This starting design is a nanobody (VHH) modelled against an acyl carrier protein from Hymenobacteraceae.

Target sequence: MYDVSSLVRFELARLISKRRQKDLSQVLYSSSFSQLELGLVDVIDLLFEIEQQYFIHVPDKYLVHSLEDVVSLICGNSAPEPFSYQSSAAGKALCF

Starting nanobody: EVQLVESGGGLVQAGGSLRLSCVASGITFGLYFMAWYRQPPGNERDWVATIIGEGTYYADSVKGRFTVSRDNAKNTLYLQMNSLEPEDTATYYCWDIGRNIWGQGTLVTVSS

Predicted starting complex, target first:
């Protein structure tokens, strides 16, 4: 069974690939937006586009450095505690 | 505040069809991160379908029989259920992934 966080990640990667003309596999396997050669302004603009496209809120955009950060915001948006390095399973539980 | 209300459940004979609706109340411009789950009687909640952006995804047990869709103008998520089987009997829940909000569920009972 595919978890929801993996599906969110995949669809966001497709959007980033389309909007910034990056290869989809490059987006999926990069650990940060800087590895995709996206500067701070590019990332902030991308995050505004994501907000507009999906009608979600991304606070503190200057702190978002990776696709995984965006996935965590979407999948854990209503959690009272931040989902940090406790385990990778914690992120899946939020979207589950 | 956004709330989700499911409807469209009921009693249906095997082979029949139902369409479930999940209406979002509140101010929303789209339902782009949504899922359907179901809880069969006496069992744990199972994933059914997910719609994310333009992508739709289905559990193997419902693929080809169920279709998730949205109508943003009506703030409504749909689950079209065809070729229903008794094992589809469950309470069906919609989930707004981005807001982490669940509906209260709608019961679907499929009789032989």
């Amino acid at each position: 069974m595919y978890d929801v966080s993996s599906l969110v990640r995949f669809e966001l990667a497709r959007l980033i690939s389309k909007r910034r003309q990056k290869d989809l596999s490059q987006v999926l396997y990069s650990s940060s937006f800087s590895q995709l050669e996206l500067g701070l302004v590019d990332v902030i603009d991308l995050l505004f586009e994501i907000e507009q496209q999906y009608f979600i809120h991304v606070p503190d955009k200057y702190l978002v450095h990776s696709l995984e950060d965006v996935v965590s915001l979407i999948c854990g948006n209503s959690a009272p505690e931040p989902f940090s390095y406790q385990s990778s399973a914690a992120g899946k539980a939020l979207c589950f | 505040e956004v709330q989700l209300v499911e409807s469209g459940g009921g009693l249906v004979q095997a082979g029949g069809s139902l369409r479930l609706s999940c209406v979002a109340s509140g101010i929303t411009f789209g339902l782009y991160f949504m899922a359907w789950y179901r809880q069969p009687p006496g069992n744990e909640r199972d994933w059914v379908a997910t719609i994310i952006g333009e992508g739709t995804y289905y559990a193997d047990s419902v693929k080809g029989r169920f279709t998730v869709s949205r109508d943003n103008a009506k703030n409504t998520l749909y689950l079209q259920m065809n070729s229903l089987e008794p094992e589809d009997t469950a309470t069906y829940y919609c989930w707004d992934i981005g807001r982490n909000i669940w509906g209260q569920g709608t019961l679907v009972t499929v009789s032989s």

Numbering is sequential along each chain, without an antibody scheme. The binder's CDR2 lies against the target helix carrying Leu7, Val8 and Glu11, while CDR1 meets target Tyr54, Phe55, Ile56 and Ile74. CDR3 reaches target Val4, Phe55 and Ser78. All structures and binding outcomes here are computed predictions, and none has been measured.

Every substitution is in the binder, and each round is compared with the parent, the best design so far.

## Round 1: CDR1 and CDR3

What follows from p.Tyr32Val/p.Phe33Tyr/p.Arg99Tyr? Binder Tyr32 rests on target Tyr54, Phe33 sits among target Val8, Tyr54, Ile56 and Ile74, and Arg99 hydrogen-bonds to the backbone of target Phe55.

Predicted affinity decreases. No reliable pose emerges, and the three substitutions cannot be judged separately.

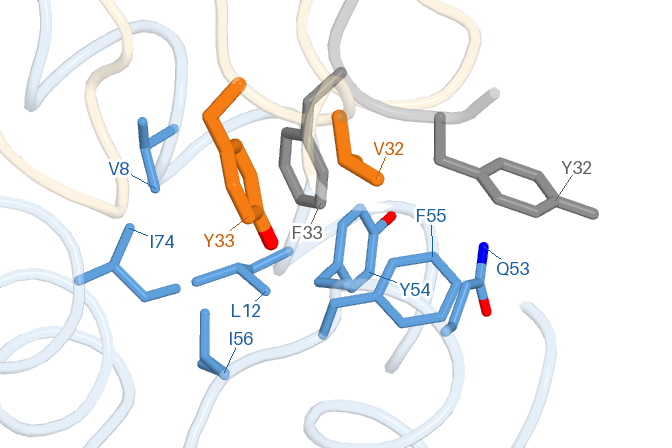
Substitutions p.Phe33Tyr and p.Tyr32Val beside target Val8, Tyr54, Phe55, Ile56 and Ile74, with old side chains gray, new ones orange and target residues blue. Dashes in these pictures mark polar contacts in a single prediction; the text follows the consensus of the predictions, so the two can differ.

## Round 2: CDR2 and CDR3

Binder Ile52 touches target Leu7, Val8 and Glu11; Trp95 touches target Val4, Leu94 and Phe96; and Asn100 meets target Ser78. How does p.Ile52Met/p.Trp95Tyr/p.Asn100Ile fare?

It ranks worse. Its placement is too uncertain to show which change matters.

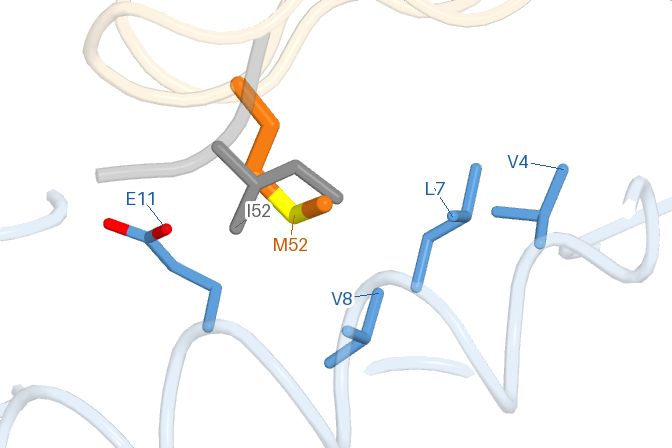
Substitution p.Ile52Met near target Val4, Leu7, Val8 and Glu11.

## Round 3: Position 32

What does p.Tyr32Phe do by removing the hydroxyl from the CDR1 ring that lies against target Tyr54?

Predicted affinity holds about steady, and the parent stays. The phenylalanine keeps target Tyr54 and also touches Phe55, suggesting that the hydroxyl contributes little.

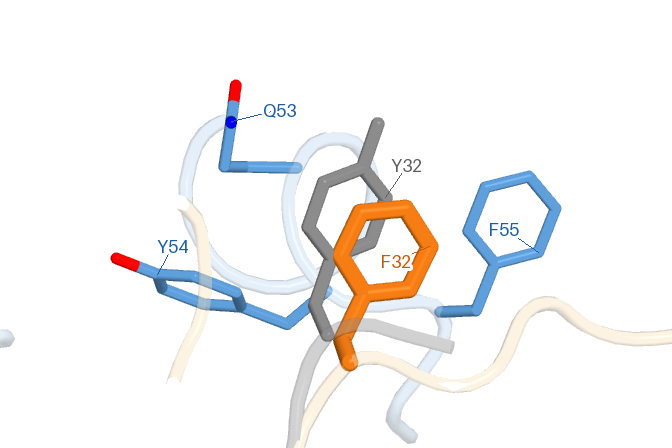
Substitution p.Tyr32Phe beside target Gln53, Tyr54 and Phe55.

## Round 4: Position 29

Binder Phe29, in CDR1, leans on Phe55 in a target loop. What happens with the larger ring of p.Phe29Trp?

The variant ranks about level and is not kept. The pose shifts, and tryptophan still meets target Phe55, so the extra bulk seems tolerated without benefit.

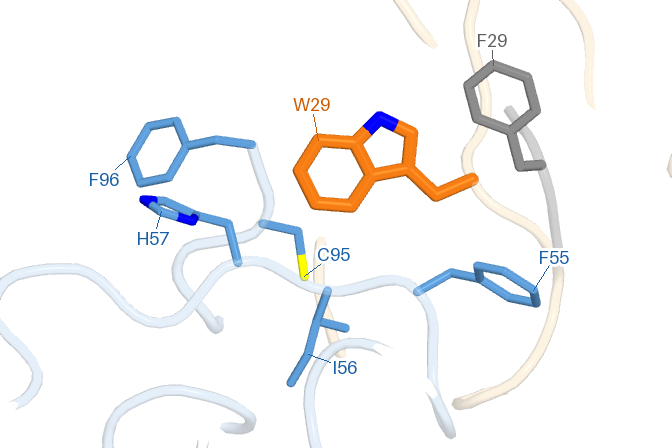
Substitution p.Phe29Trp near target Phe55, Ile56 and His57, with the old binder laid onto the new pose.

## Round 5: Position 52

How does p.Ile52Met behave alone, replacing the CDR2 contact with target Leu7, Val8 and Glu11?

Predicted affinity decreases, and no dependable pose is found. Compact, branched isoleucine may fit this helix face better than flexible methionine. This substitution could by itself account for round 2.

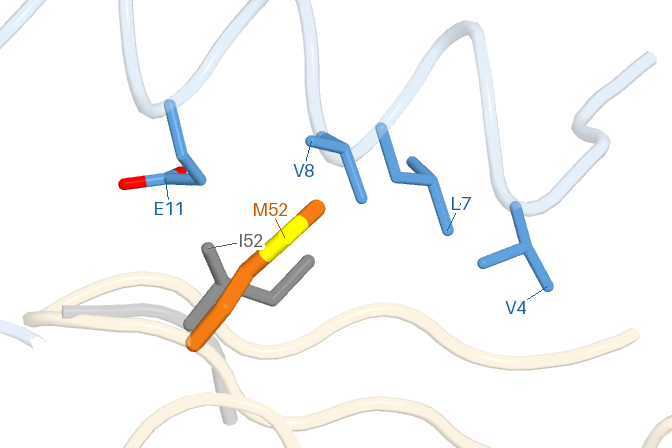
Substitution p.Ile52Met beside target Val4, Leu7, Val8 and Glu11.

## Round 6: Position 29

What if p.Phe29Ile puts an aliphatic side chain in place of the binder ring touching target Phe55?

The ranking is essentially unchanged, as is the parent. Isoleucine only grazes target Phe55, and binder Tyr57 loses its packing and hydrogen bond with target Glu11. The contacts do not explain why these losses cost so little.

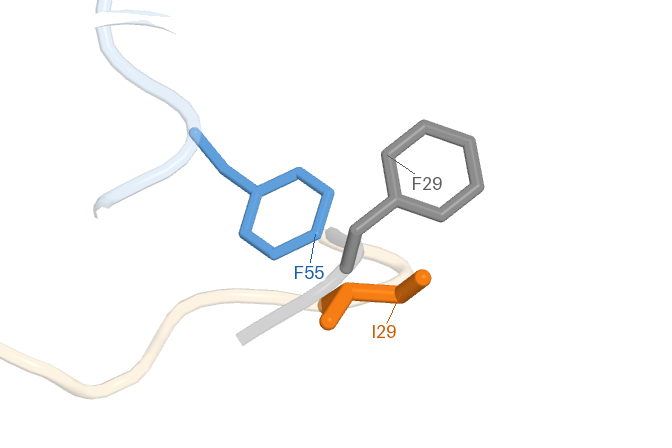
Substitution p.Phe29Ile next to target Phe55.

## Round 7: Position 33

Binder Phe33 spans a largely hydrophobic patch of target Val8, Tyr54, Ile56 and Ile74. What is the effect of p.Phe33Val?

The design ranks worse and cannot be placed with confidence. Valine is hydrophobic too, but is probably too short to reach across the patch.

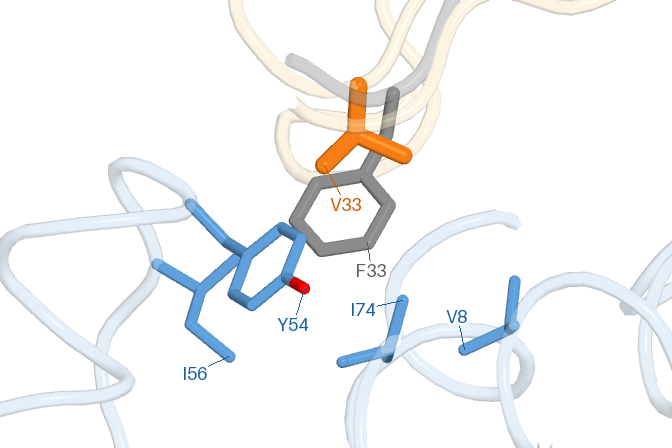
Substitution p.Phe33Val among target Val8, Tyr54, Ile56 and Ile74.

## Round 8: Position 57

In CDR2, binder Tyr57 lies on target Leu7 and Glu11 and hydrogen-bonds to the latter. What comes of p.Tyr57Glu?

Predicted affinity decreases, leaving the pose uncertain. Glutamate likely gives up cover for target Leu7 while bringing a negative charge close to that of Glu11.

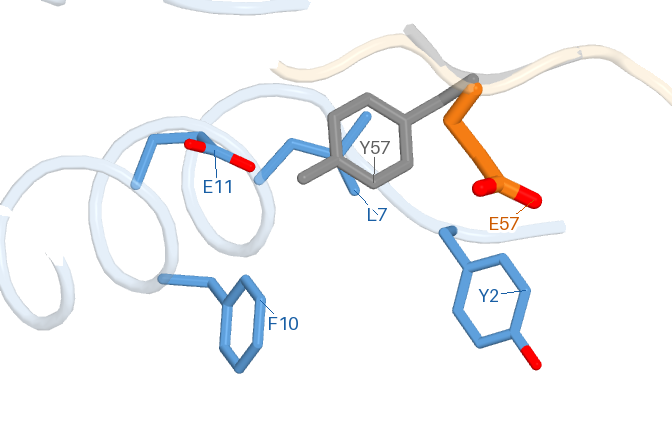
Substitution p.Tyr57Glu near target Leu7, Phe10 and Glu11, with the variant laid onto the earlier design's pose.

## Round 9: Along the helix

Binder Thr50 touches target Leu7, Ile52 touches target Leu7, Val8 and Glu11, and Ile97 in CDR3 touches target Val4. Where does p.Thr50Phe/p.Ile52Thr/p.Ile97Met rank?

It ranks worse than the parent, with no convincing pose. Changing three side chains along one helix face may spoil the fit, though no single cause is isolated.

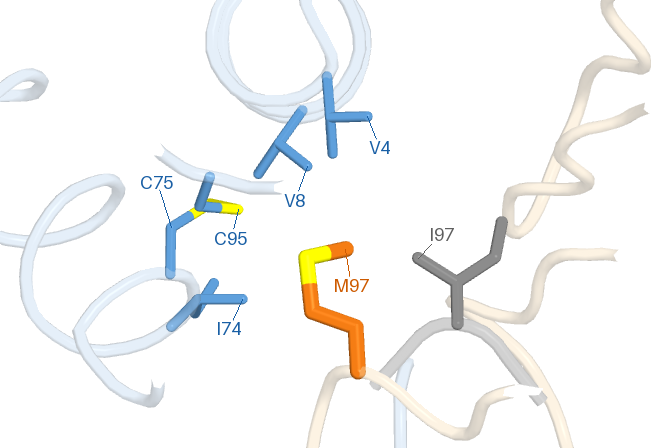
Substitution p.Ile97Met near target Val4, Val8 and Ile74.

## Round 10: All three CDRs

What does p.Phe29Ser/p.Glu54Arg/p.Gly98Lys bring? Binder Phe29 meets target Phe55, binder Glu54 has no stable partner, and Gly98 just brushes target Ile74 and Asn77.

Predicted affinity decreases, and the model settles on no trustworthy arrangement. Lost packing at position 29 or the added positive charge could be responsible.

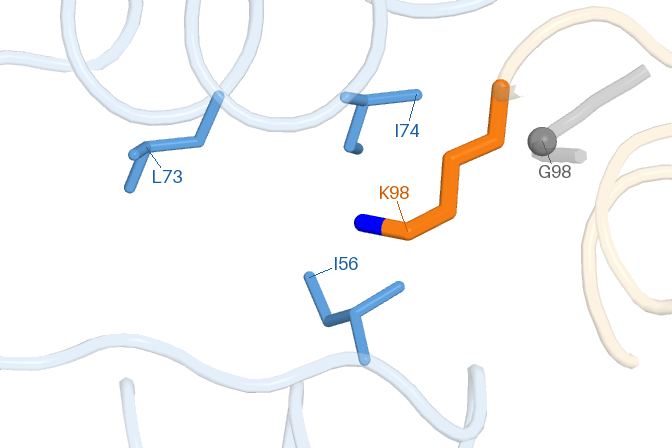
Substitution p.Gly98Lys near target Ile56, Leu73 and Ile74.

## Round 11: Three aromatic residues

Binder Phe29 contacts target Phe55, Tyr57 contacts target Leu7 and Glu11, and Trp95 contacts target Val4, Leu94 and Phe96. What results from p.Phe29Val/p.Tyr57Leu/p.Trp95Tyr?

This combination ranks worse, and its pose is unresolved. All three side chains shrink, and leucine cannot hydrogen-bond to target Glu11, so several losses may add up.

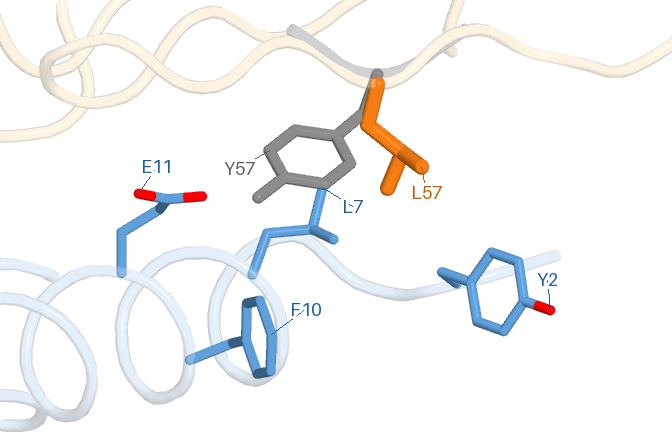
Substitution p.Tyr57Leu near target Leu7, Phe10 and Glu11, with the variant laid onto the earlier design's pose.

## Round 12: Position 33

What happens when p.Phe33Pro replaces the binder ring sitting among target Val8, Tyr54, Ile56 and Ile74?

Predicted affinity decreases, with no credible placement. Proline probably lacks reach, as valine does, and may also distort the CDR1 backbone.

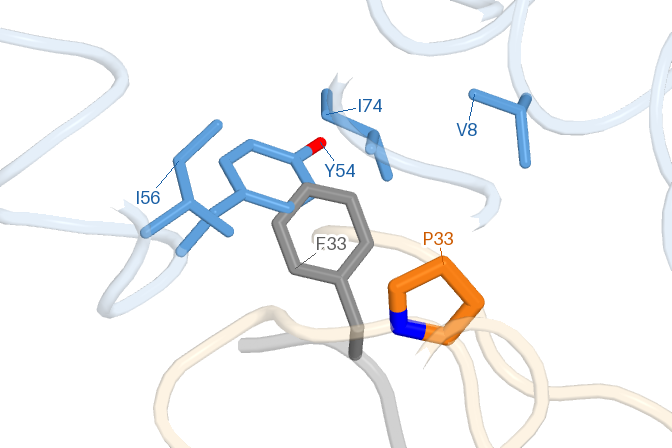
Substitution p.Phe33Pro among target Val8, Tyr54, Ile56 and Ile74.

## Round 13: Position 33

How does p.Phe33Met fare, exchanging the same ring at target Val8, Tyr54, Ile56 and Ile74 for an unbranched chain?

Predicted affinity increases greatly, and this design becomes the parent. Methionine gives up target Val8 but keeps the other three contacts. The pose shifts, bringing binder framework residue Tyr37 onto target Val4, and framework Trp47 onto target Tyr2 and Leu7. A long, pliable side chain plausibly fills the patch while letting the framework settle closer.

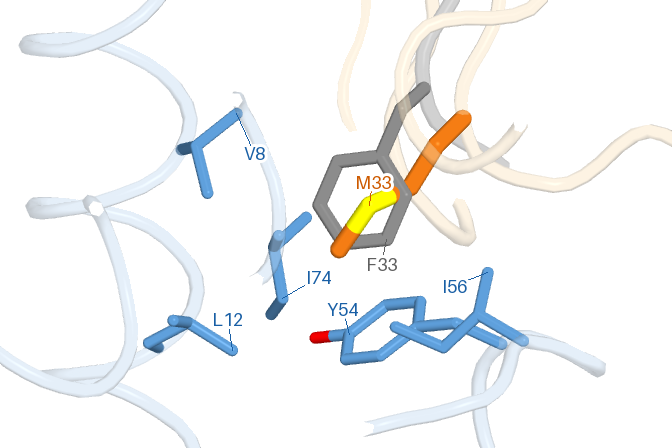
Substitution p.Phe33Met among target Val8, Leu12, Tyr54, Ile56 and Ile74.

## Round 14: All three CDRs

On the Met33 parent, what does p.Gly30Tyr/p.Tyr57Phe/p.Arg99Ile do? Binder Gly30 skims target Phe55, Tyr57 lies on target Leu7 and hydrogen-bonds to Glu11, and Arg99 bonds to the target Phe55 backbone.

The design ranks far worse and has no reliable pose. Neither side-chain hydrogen bond can survive, and tyrosine at position 30 may crowd the loop, but these effects cannot be separated.

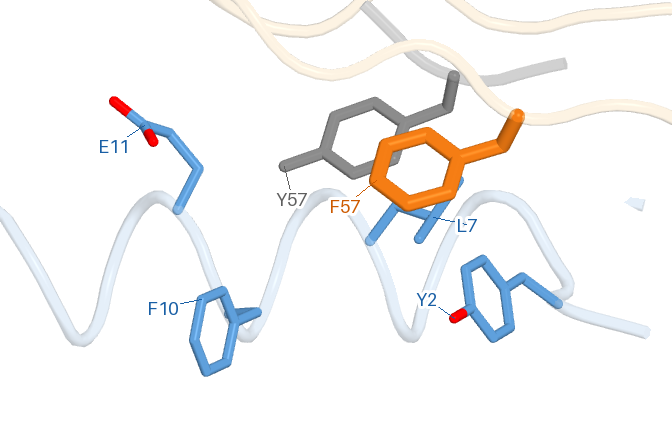
Substitution p.Tyr57Phe beside target Tyr2, Leu7, Phe10 and Glu11.

## Round 15: CDR1 and CDR3

Binder Tyr32 now touches target Tyr54 and Phe55, Met33 touches target Tyr54, Ile56 and Ile74, and Gly98 scarcely reaches target Ile56 and Ile74. What follows from p.Tyr32Arg/p.Met33Phe/p.Gly98Tyr?

Predicted affinity increases, and all three are carried forward. Arg32 keeps both aromatic partners, and Phe33 regains target Val8. Tyr98 covers target Ile56 and Ile74 and hydrogen-bonds to the backbone of target His57. Elsewhere, binder Ile52 loses a contact with target Tyr54, and Arg99 loses its backbone bond. Fuller coverage of the hydrophobic patch may outweigh those losses, although the gain belongs to the set.

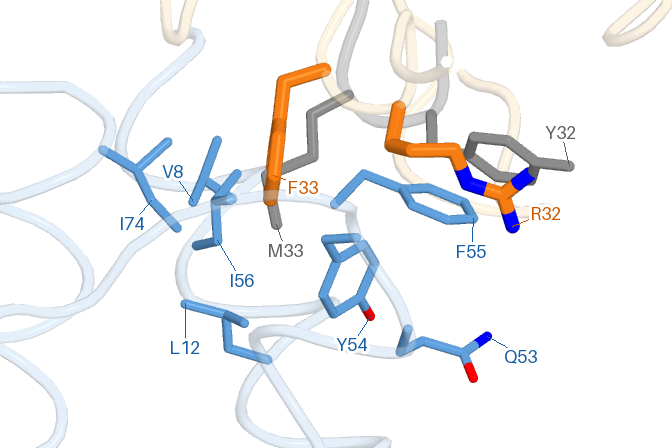
Substitutions p.Met33Phe and p.Tyr32Arg beside target Val8, Tyr54, Phe55, Ile56 and Ile74.

## Round 16: Position 98

Binder Tyr98 lies across target Ile56 and Ile74 and bonds to the backbone of target His57. What does p.Tyr98Asn change?

Predicted affinity decreases sharply, so tyrosine stays. Asparagine still touches target Ile56 but no longer packs against Ile74, and its hydrogen bond goes to the Ile74 backbone instead of His57. A small polar group apparently cannot replace tyrosine's surface and reach.

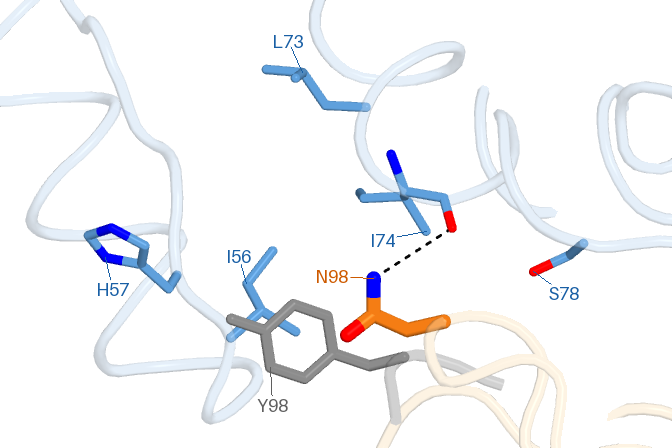
Substitution p.Tyr98Asn near target Ile56, His57, Ile74 and Ser78.

## What the predictions favor

The round 15 design is the overall best. It ranks far better than the start, differing only by p.Tyr32Arg/p.Gly98Tyr, and its modelled interface is moderately confident.

Final nanobody: EVQLVESGGGLVQAGGSLRLSCVASGITFGLRFMAWYRQPPGNERDWVATIIGEGTYYADSVKGRFTVSRDNAKNTLYLQMNSLEPEDTATYYCWDIYRNIWGQGTLVTVSS

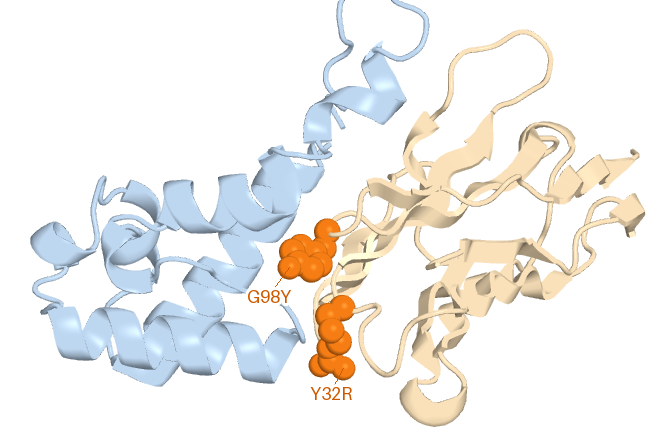
The whole final complex, with the target pale blue, the binder pale orange and side chains that differ from the start as orange spheres.

The predictions favor covering the target patch of Val8, Tyr54, Ile56 and Ile74. Binder position 33 suits a sizeable hydrophobic residue, methionine or phenylalanine depending perhaps on its neighbors. Position 98 suits tyrosine, which combines packing with a backbone hydrogen bond.

Along the target helix, the predictions favor keeping binder Ile52 and Tyr57 against Leu7 and Glu11. Binder Thr50 also meets target Leu7, and Trp95 and Ile97 meet target Val4, though none of these three is tested alone. Near target Phe55 there is more freedom: binder position 29 accepts phenylalanine, tryptophan or isoleucine, and position 32 accepts either tyrosine or phenylalanine, or arginine in the final combination.

The binder residues to avoid, on these predictions, are valine or proline at 33, methionine at 52, glutamate at 57 and asparagine at 98.